# What quinol monooxygenase asks of a small binder

The target is quinol monooxygenase from the Terrabacteria group.

Target sequence: MNDTKNPYVTVLWEARAKAGREAEMKAFMTAAVTPSRNDLGNIDYEAHEVEGQPGTFIIYERWENRDALDRHLSAPGCRNWCLSS

Starting binder: GKSTLELIEELRRKVKSSKILSKGQKIIFSIMLDILEKMAKGKIKARLELYRFGEPPGSVIMFIEEGVEYSDEELEEEIEAMLEEILEILNQ

The two are predicted to dock like this:
């Protein structure tokens, strides 16, 4: 049986900085793009600040498979920054 | 109740007029409904996961795993389960 071709995992999320931490969130998200694009199995990683909502980002990601995504998610990420900071 | 496509259209309207979703969350939910419509029309097969967290409006993550081998029954069950979850969120 042939394996399924092109079984991407797509991630869409809205990440929201805590009040007063918007500039830190922007710096973090801006710095996270290139390392995330270099993670094994990453196809796309984009982060876009929502116009009119400083510190809130829409992140678009594509990963070759679920294992690649799960490996990425096992590291500290924007979610922890958003919730804890 | 309603047919799958009718429910999807109802949910699109609820998303657009929602007073509980942030602007960014409306974008994510609209994309999710577009994907579910394509699944209902047999154009793609995917597994969807939706997570919400934090104090409202909070944060939302949607995962879309494409290329899942579904029977016709499994595909319909996946679509119905996700539409029910979205409806529950929008009716809060």
């Amino acid at each position: 049986m042939n394996d399924t071709k092109n079984p991407y995992v797509t991630v869409l999320w809205e990440a929201r900085a805590k009040a007063g931490r918007e500039a830190e969130m922007k710096a973090f998200m801006t710095a996270a793009v290139t390392p995330s694009r270099n993670d094994l199995g990453n196809i796309d990683y984009e982060a876009h600040e929502v116009e009119g909502q400083p510190g809130t980002f829409i992140i678009y990601e594509r990963w070759e498979n679920r294992d690649a995504l799960d490996r990425h998610l096992s590291a500290p990420g924007c979610r922890n920054w958003c919730l804890s900071s | 109740g309603k047919s799958t496509l009718e429910l999807i259209e109802e949910l699109r309207r609820k998303v657009k007029s929602s007073k509980i979703l942030s602007k960014g969350q409306k974008i994510i939910f609209s994309i999710m409904l577009d994907i579910l419509e394509k699944m209902a029309k047999g154009k793609i097969k995917a597994r969807l996961e939706l997570y919400r967290f934090g104090e409202p409006p909070g944060s939302v993550i949607m995962f879309i795993e494409e290329g899942v081998e579904y029977s016709d029954e499994e595909l319909e069950e996946e679509i119905e389960a996700m539409l029910e979850e979205i409806l529950e969120i929008l009716n809060q």

Every structure and every binding outcome described here was computed by a model; none was measured in an experiment.

## The middle of strand 2 and neighbouring strand 1

Would Ser59Glu with Ile61His, both on the binder's strand 2, leave it binding the target any differently from the starting design?

Result: Yes, much more weakly, by prediction. Ser59's side chain hydrogen-bonds to the backbone of the target's Glu14 and Arg16, whereas Glu59 only grazes Glu14. At position 61, histidine still rests on the target's Trp13, as isoleucine does. The lost serine bonds may contribute, but the two swaps are not separated. The starting design remains the working design.

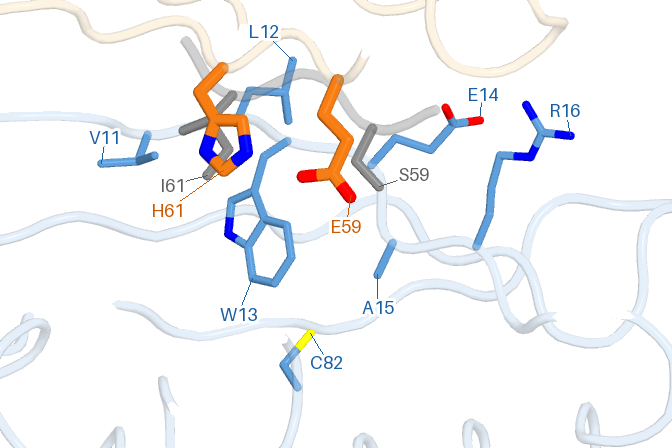
Close-up of Ser59Glu and Ile61His, with the old side chains gray, the new ones orange and target residues including Glu14, Arg16 and Trp13 blue. Only one of the repeated predictions is pictured each time, with dashes for its possible hydrogen bonds; the discussion ignores those that don't recur across predictions.

Could you say whether Glu49Arg on strand 1, joined by Phe63Met on strand 2, tends to improve or spoil predicted binding?

Result: It tends to spoil it. Glu49 forms a salt bridge with the target's Arg66, and Arg49 finds no lasting partner. Phe63 lies against the target's Val11, Leu69 and Leu73, while Met63 touches Val9 and Arg66 instead. Placing a positive side chain near Arg66 probably hurts, though the methionine swap may share the blame. The working design is unchanged.

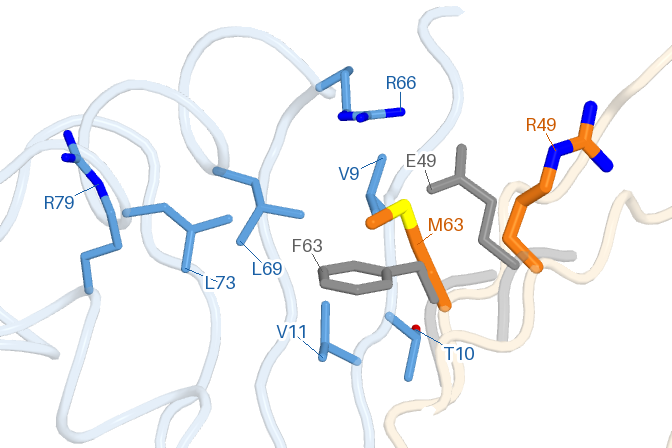
Close-up of Phe63Met and Glu49Arg, with target residues including Arg66, Val11, Leu69 and Leu73.

## The far end of strand 2

What is the predicted binding consequence of the Gly67Pro variant, a single swap near the end of strand 2?

Result: Enhanced binding. Gly67 has no steady contact with the target. Pro67 sits against the target's Pro7, Tyr8 and Val9, and the binder settles in a shifted position, where Ser59 and Ile61 pair backbone to backbone with the target's Arg16 and Glu14. Proline's nonpolar surface likely suits this patch. Pro67 is carried forward into the working design.

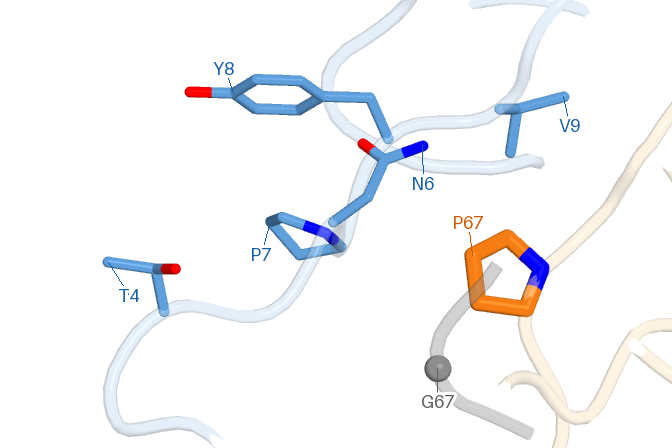
Close-up of Gly67Pro, with target residues including Pro7, Tyr8 and Val9.

Does pairing Met62Lys with Glu65Gln, both on strand 2, compromise predicted binding?

Result: No, binding is essentially intact. Lys62 keeps methionine's contacts with the target's Val11 and Trp13, and residue 65 keeps its backbone pairing with the target's Thr10. The long carbon chain of lysine may stand in for methionine here. The working design stays as it was.

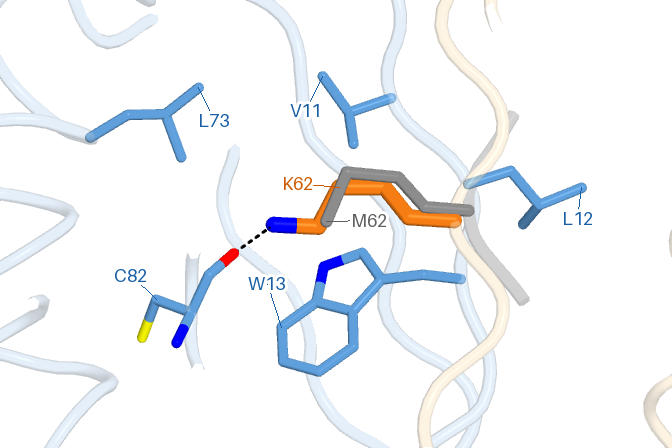
Close-up of Met62Lys, with target residues including Val11 and Trp13.

Would Ile64Leu plus Pro67Trp, again on strand 2, make the binder hold the target any differently from the working design?

Result: No, essentially no differently, the model predicts. Trp67 leaves Pro7, Tyr8 and Val9 for the target's Lys5 and Asn6. Leu64 trades the target's Val11 and Leu69 for Thr10, with a backbone pairing there. The binder shifts, losing the backbone pairings of Ser59 and Ile61 but regaining side-chain hydrogen bonds from Ser22 and Gln25 to the target. These exchanges may roughly cancel. Neither swap is kept.

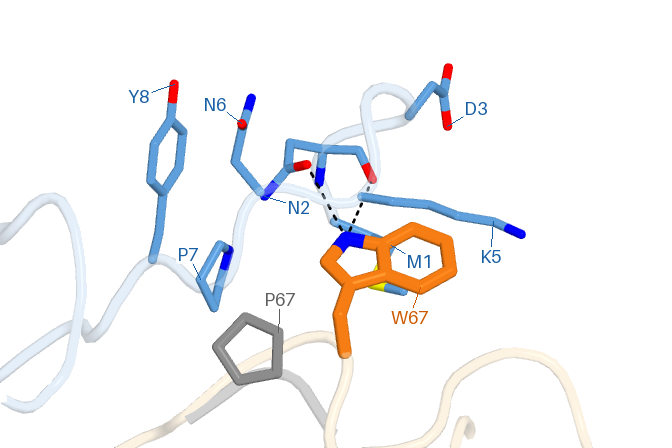
Close-up of Pro67Trp, with target residues including Lys5, Asn6, Pro7 and Tyr8.

Does Pro67Asp, made alone, tend to improve or spoil predicted binding?

Result: It tends to spoil it, and by a large margin. Asp67 has no steady target contact, so proline's hold on Pro7, Tyr8 and Val9 is gone. The binder shifts again, and new contacts from Pro57, Val60 and Ile61 do not make up the difference. A charged side chain is probably a poor match for this largely nonpolar patch. Pro67 stays in the working design.

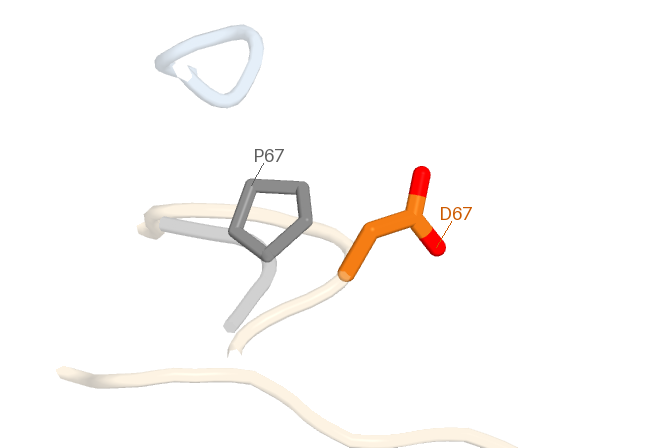
Close-up of Pro67Asp, with the old binder laid onto the new position and no target residue near enough to be drawn.

## Strand centres and the loop between them

How would you summarise the predicted effect of Phe53Leu on strand 1 together with Val60Asn on strand 2?

Result: Unaltered binding. Phe53 only grazes the target's Cys82 in this working design, and Leu53 rests on Leu83. Val60 gives up the target's Trp13, Ala15 and Trp81, with Asn60 making only slight contact nearby. Lys23 gains a side-chain hydrogen bond to the backbone of the target's Glu51. Gains may offset losses, but the pair cannot show what each swap does. The working design does not change.

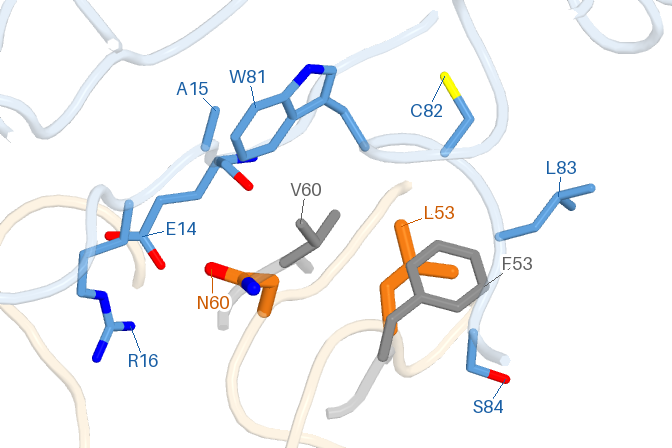
Close-up of Val60Asn and Phe53Leu, with target residues including Ala15, Trp81, Cys82 and Leu83.

Is predicted binding compromised by Ile64Val combined with Pro67Ile?

Result: Yes, severely. Val64 still meets the target's Val11 but no longer reaches Leu69. Ile67 touches the target's Thr4 and Pro7 and loses Tyr8 and Val9. The smaller valine may cover less of the target, yet these modest changes do not fully explain so large a drop. The working design keeps Ile64 and Pro67.

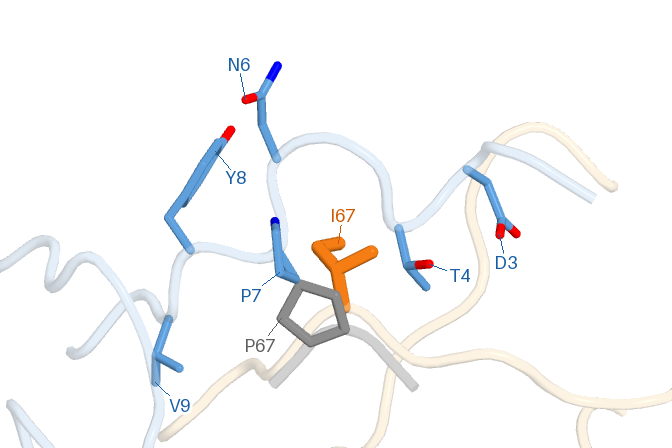
Close-up of Pro67Ile, with target residues including Thr4, Pro7, Tyr8 and Val9.

Would Ser59Asn and Ile61Glu together leave the binder gripping the target any differently from the working design?

Result: No, the predicted strength is about the same. Asn59 swaps its backbone pairing with Arg16 for contact with the target's Leu83. Glu61 touches Trp13 and forms a salt bridge with the target's Arg79. The binder shifts, and Met62 loses Val11 and Trp13. The new attraction between opposite charges may help to pay for what is lost. Neither swap is carried forward.

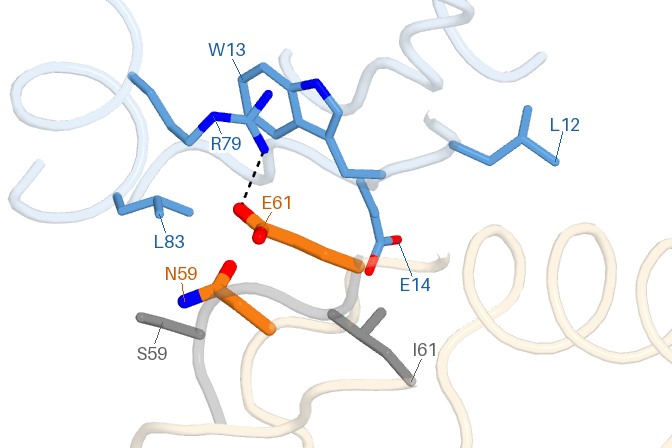
Close-up of Ile61Glu and Ser59Asn, with the old binder laid onto the new position and target residues including Trp13, Arg79 and Leu83.

Does Pro56Gly in the loop, with Gly58Val at the start of strand 2, tend to improve or spoil predicted binding?

Result: It tends to improve it. Residue 56 has no steady target contact before or after. Gly58 only grazes Arg16, while Val58 lies against the target's Trp13 and Trp81. Adding a nonpolar side chain beside two tryptophans plausibly helps, although glycine's share is unknown. Both swaps join the working design.

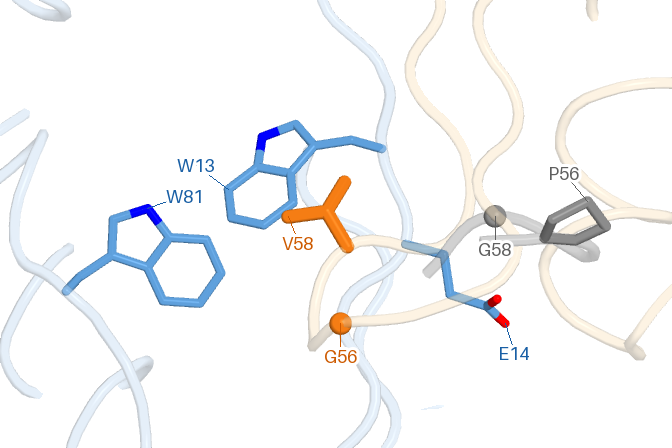
Close-up of Gly58Val and Pro56Gly, with the old binder laid onto the new position and the target's Trp13, Glu14 and Trp81.

What does the model predict for Gly54Asp in the loop combined with Ile61Leu on strand 2?

Result: Enhanced binding. Gly54 has no steady contact, but Asp54 forms a salt bridge with the target's Lys18 and a hydrogen bond to it through its own backbone. Leu61 gives up Ile61's contacts with Val11 and Trp13 and pairs backbone to backbone with Glu14. The opposite charges at Asp54 and Lys18 offer a likely reason, but leucine's part is not isolated. Both swaps are carried forward.

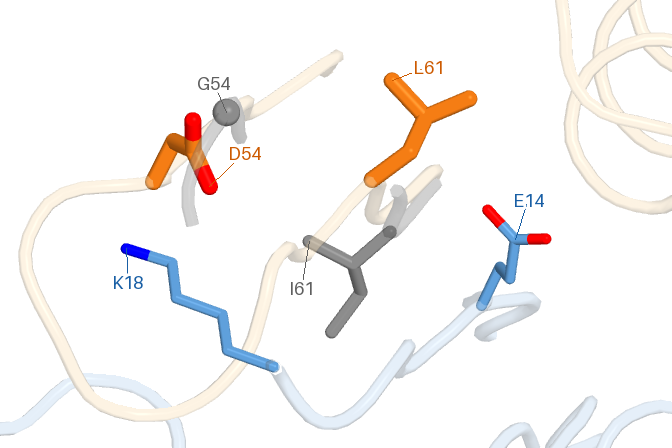
Close-up of Ile61Leu and Gly54Asp, with the old binder laid onto the new position and the target's Glu14 and Lys18.

## Charged positions and the rim

Does Ser22Lys, in the loop before helix 2, combined with Glu66Gln on strand 2 compromise predicted binding?

Result: Yes, binding is weaker. Lys22 stays against the target's Arg16 but loses serine's hydrogen bond to Glu14. Gln66 loses the salt bridge with the target's Arg66 and turns to Tyr8, gaining hydrogen bonds there. Losing negative charge beside Arg66 may cost more than those bonds return, though Lys22 could also be at fault. The working design is unchanged.

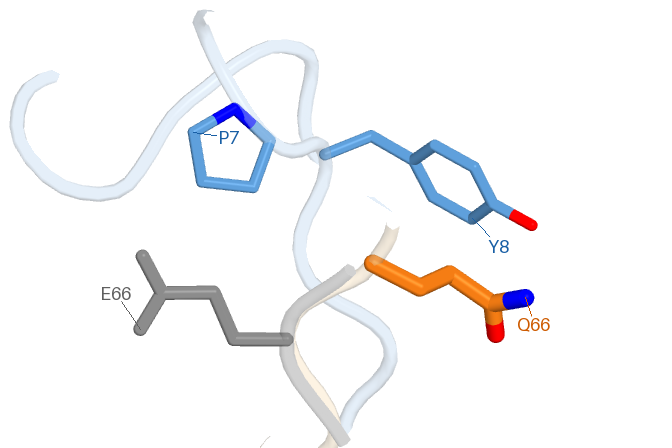
Close-up of Glu66Gln, with the old binder laid onto the new position and the target's Pro7 and Tyr8.

Would Met62Arg, made alone, leave the binder holding the target any differently from the working design?

Result: No, essentially no differently, by prediction. Arg62 keeps the contacts with the target's Val11 and Trp13. As with lysine at this position, a long side chain may preserve enough contact despite its charge. Met62 remains in the working design.

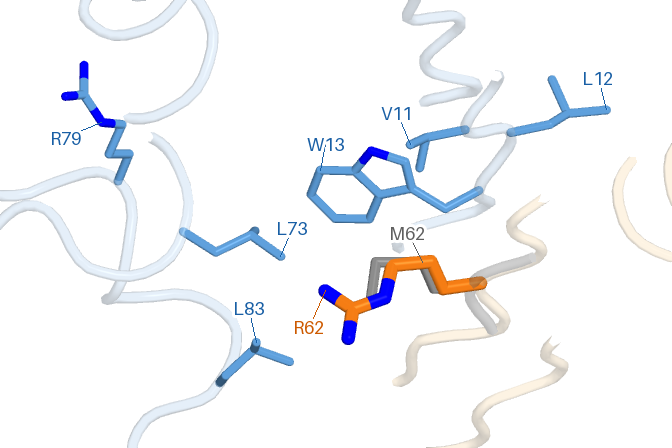
Close-up of Met62Arg, with target residues including Val11, Trp13 and Arg79.

Do Glu49Gln on strand 1 and Glu55Leu in the loop tend to improve or spoil predicted binding?

Result: They tend to spoil it. Gln49 keeps a hydrogen bond to the target's Arg66 but not the salt bridge. Leu55 moves onto Cys82, where Glu55 had only slight contact with Lys18, Ser84 and Ser85. Phe53 loses Leu83, and Asp54 loses its backbone hydrogen bond to Lys18. Loss of charge at position 49 is a plausible cause, but not an isolated one. Neither swap is kept.

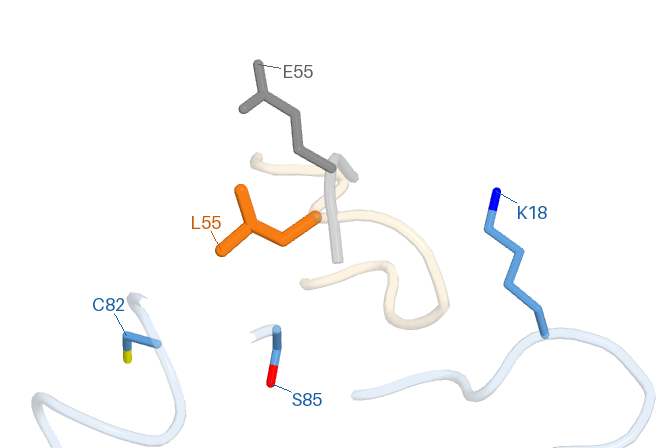
Close-up of Glu55Leu, with the target's Lys18, Cys82 and Ser85.

How does the model rate Val58Gly with Ser59Gly, neighbours on strand 2?

Result: Greatly reduced binding. Val58 touches the target's Ala15, Arg16, Ala17, Met25, Trp81 and Cys82, and Gly58 merely grazes Glu14. Gly59 loses the backbone pairing with Arg16, and Asp54 loses both its links to Lys18. Removing valine's nonpolar side chain probably matters, though the two glycines act together. The working design keeps Val58 and Ser59.

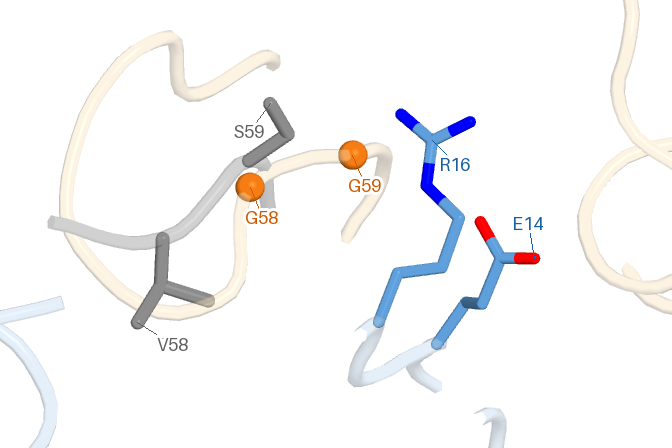
Close-up of Val58Gly and Ser59Gly, with the old binder laid onto the new position and the target's Glu14 and Arg16.

Is predicted binding compromised by Ser59Asp on its own?

Result: No, binding is about the same. Asp59 keeps the backbone pairing with Arg16 and adds salt bridges with the target's Arg16 and Lys18. Asp54, however, loses its own salt bridge with Lys18, so the gain may be largely a trade. Ser59 stays in the working design.

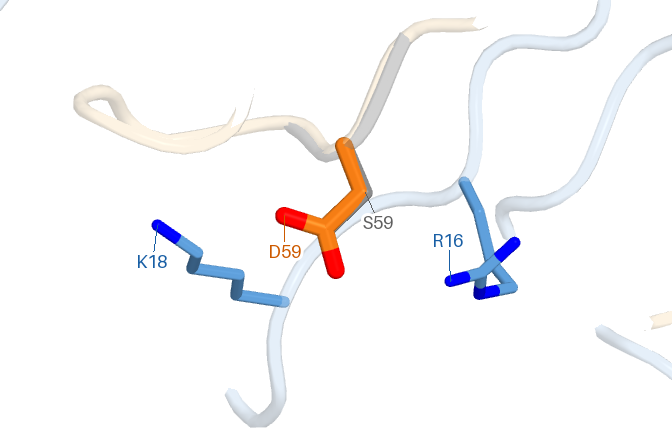
Close-up of Ser59Asp, with the target's Arg16 and Lys18.

Would Phe53Leu on strand 1 with Leu61Pro on strand 2 change how strongly the binder is predicted to hold the target?

Result: Yes, it would be much weaker. Leu53 loses phenylalanine's contacts with the target's Leu83 and Ser84. Pro61 loses the backbone pairing with Glu14, and Asp54 and Gly56 lose their links to Lys18. Proline limits backbone hydrogen bonding, which may explain part of the drop, but the pair leaves the shares unsettled. Neither swap is adopted.

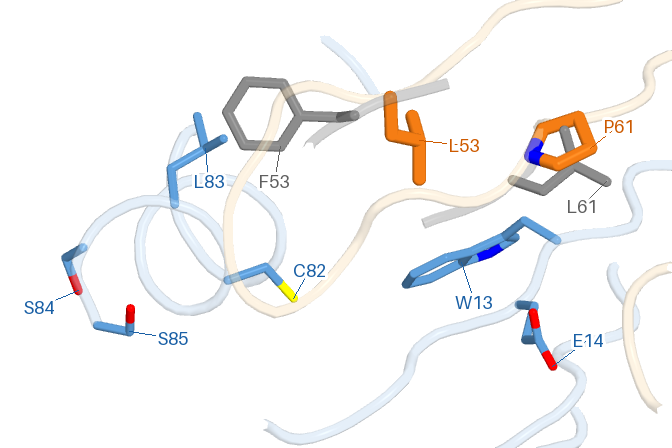
Close-up of Leu61Pro and Phe53Leu, with target residues including Glu14, Leu83 and Ser84.

## The whole interface

The overall best is the working design carrying Gly54Asp, Pro56Gly, Gly58Val, Ile61Leu and Gly67Pro. Its predicted binding is far stronger than the starting design's.

Final binder: GKSTLELIEELRRKVKSSKILSKGQKIIFSIMLDILEKMAKGKIKARLELYRFDEGPVSVLMFIEEPVEYSDEELEEEIEAMLEEILEILNQ

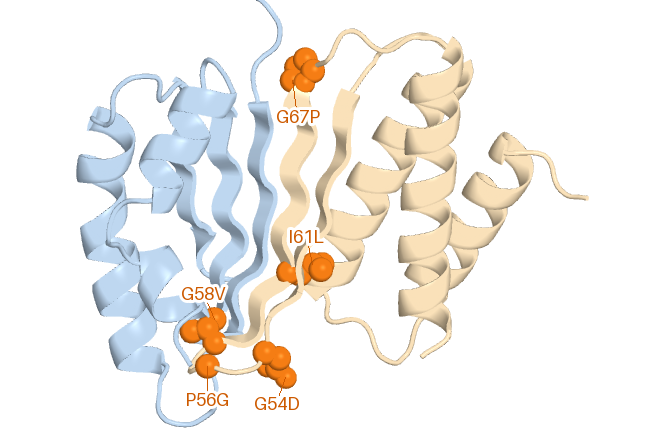
The whole final complex, with the target pale blue, the binder pale orange and the side chains that differ from the start shown as orange spheres.

What does this target want from a binder? The predictions favor a strand 2 that pairs along the target's Thr10 to Arg16 stretch, with nonpolar side chains where it meets nonpolar surface. Position 58 favors valine over glycine, although each comparison included another swap. Position 67 favors proline: aspartate alone is much worse, isoleucine fares badly alongside Ile64Val, and tryptophan is tolerated alongside Ile64Leu.

Charge matters at the rim. The models favor glutamate at 49 and 66, facing the target's Arg66, and aspartate at 54, facing Lys18, though all three were tested only in pairs. Position 62 is forgiving, accepting methionine, lysine or arginine. Position 59 tolerates serine or aspartate, so negative charge alone does not explain the poor result with glutamate there.

The predictions advise against arginine facing Arg66, aspartate at 67 and paired glycines at 58 and 59. Proline at 61 is also best avoided, with the caution that it was tried only together with Phe53Leu.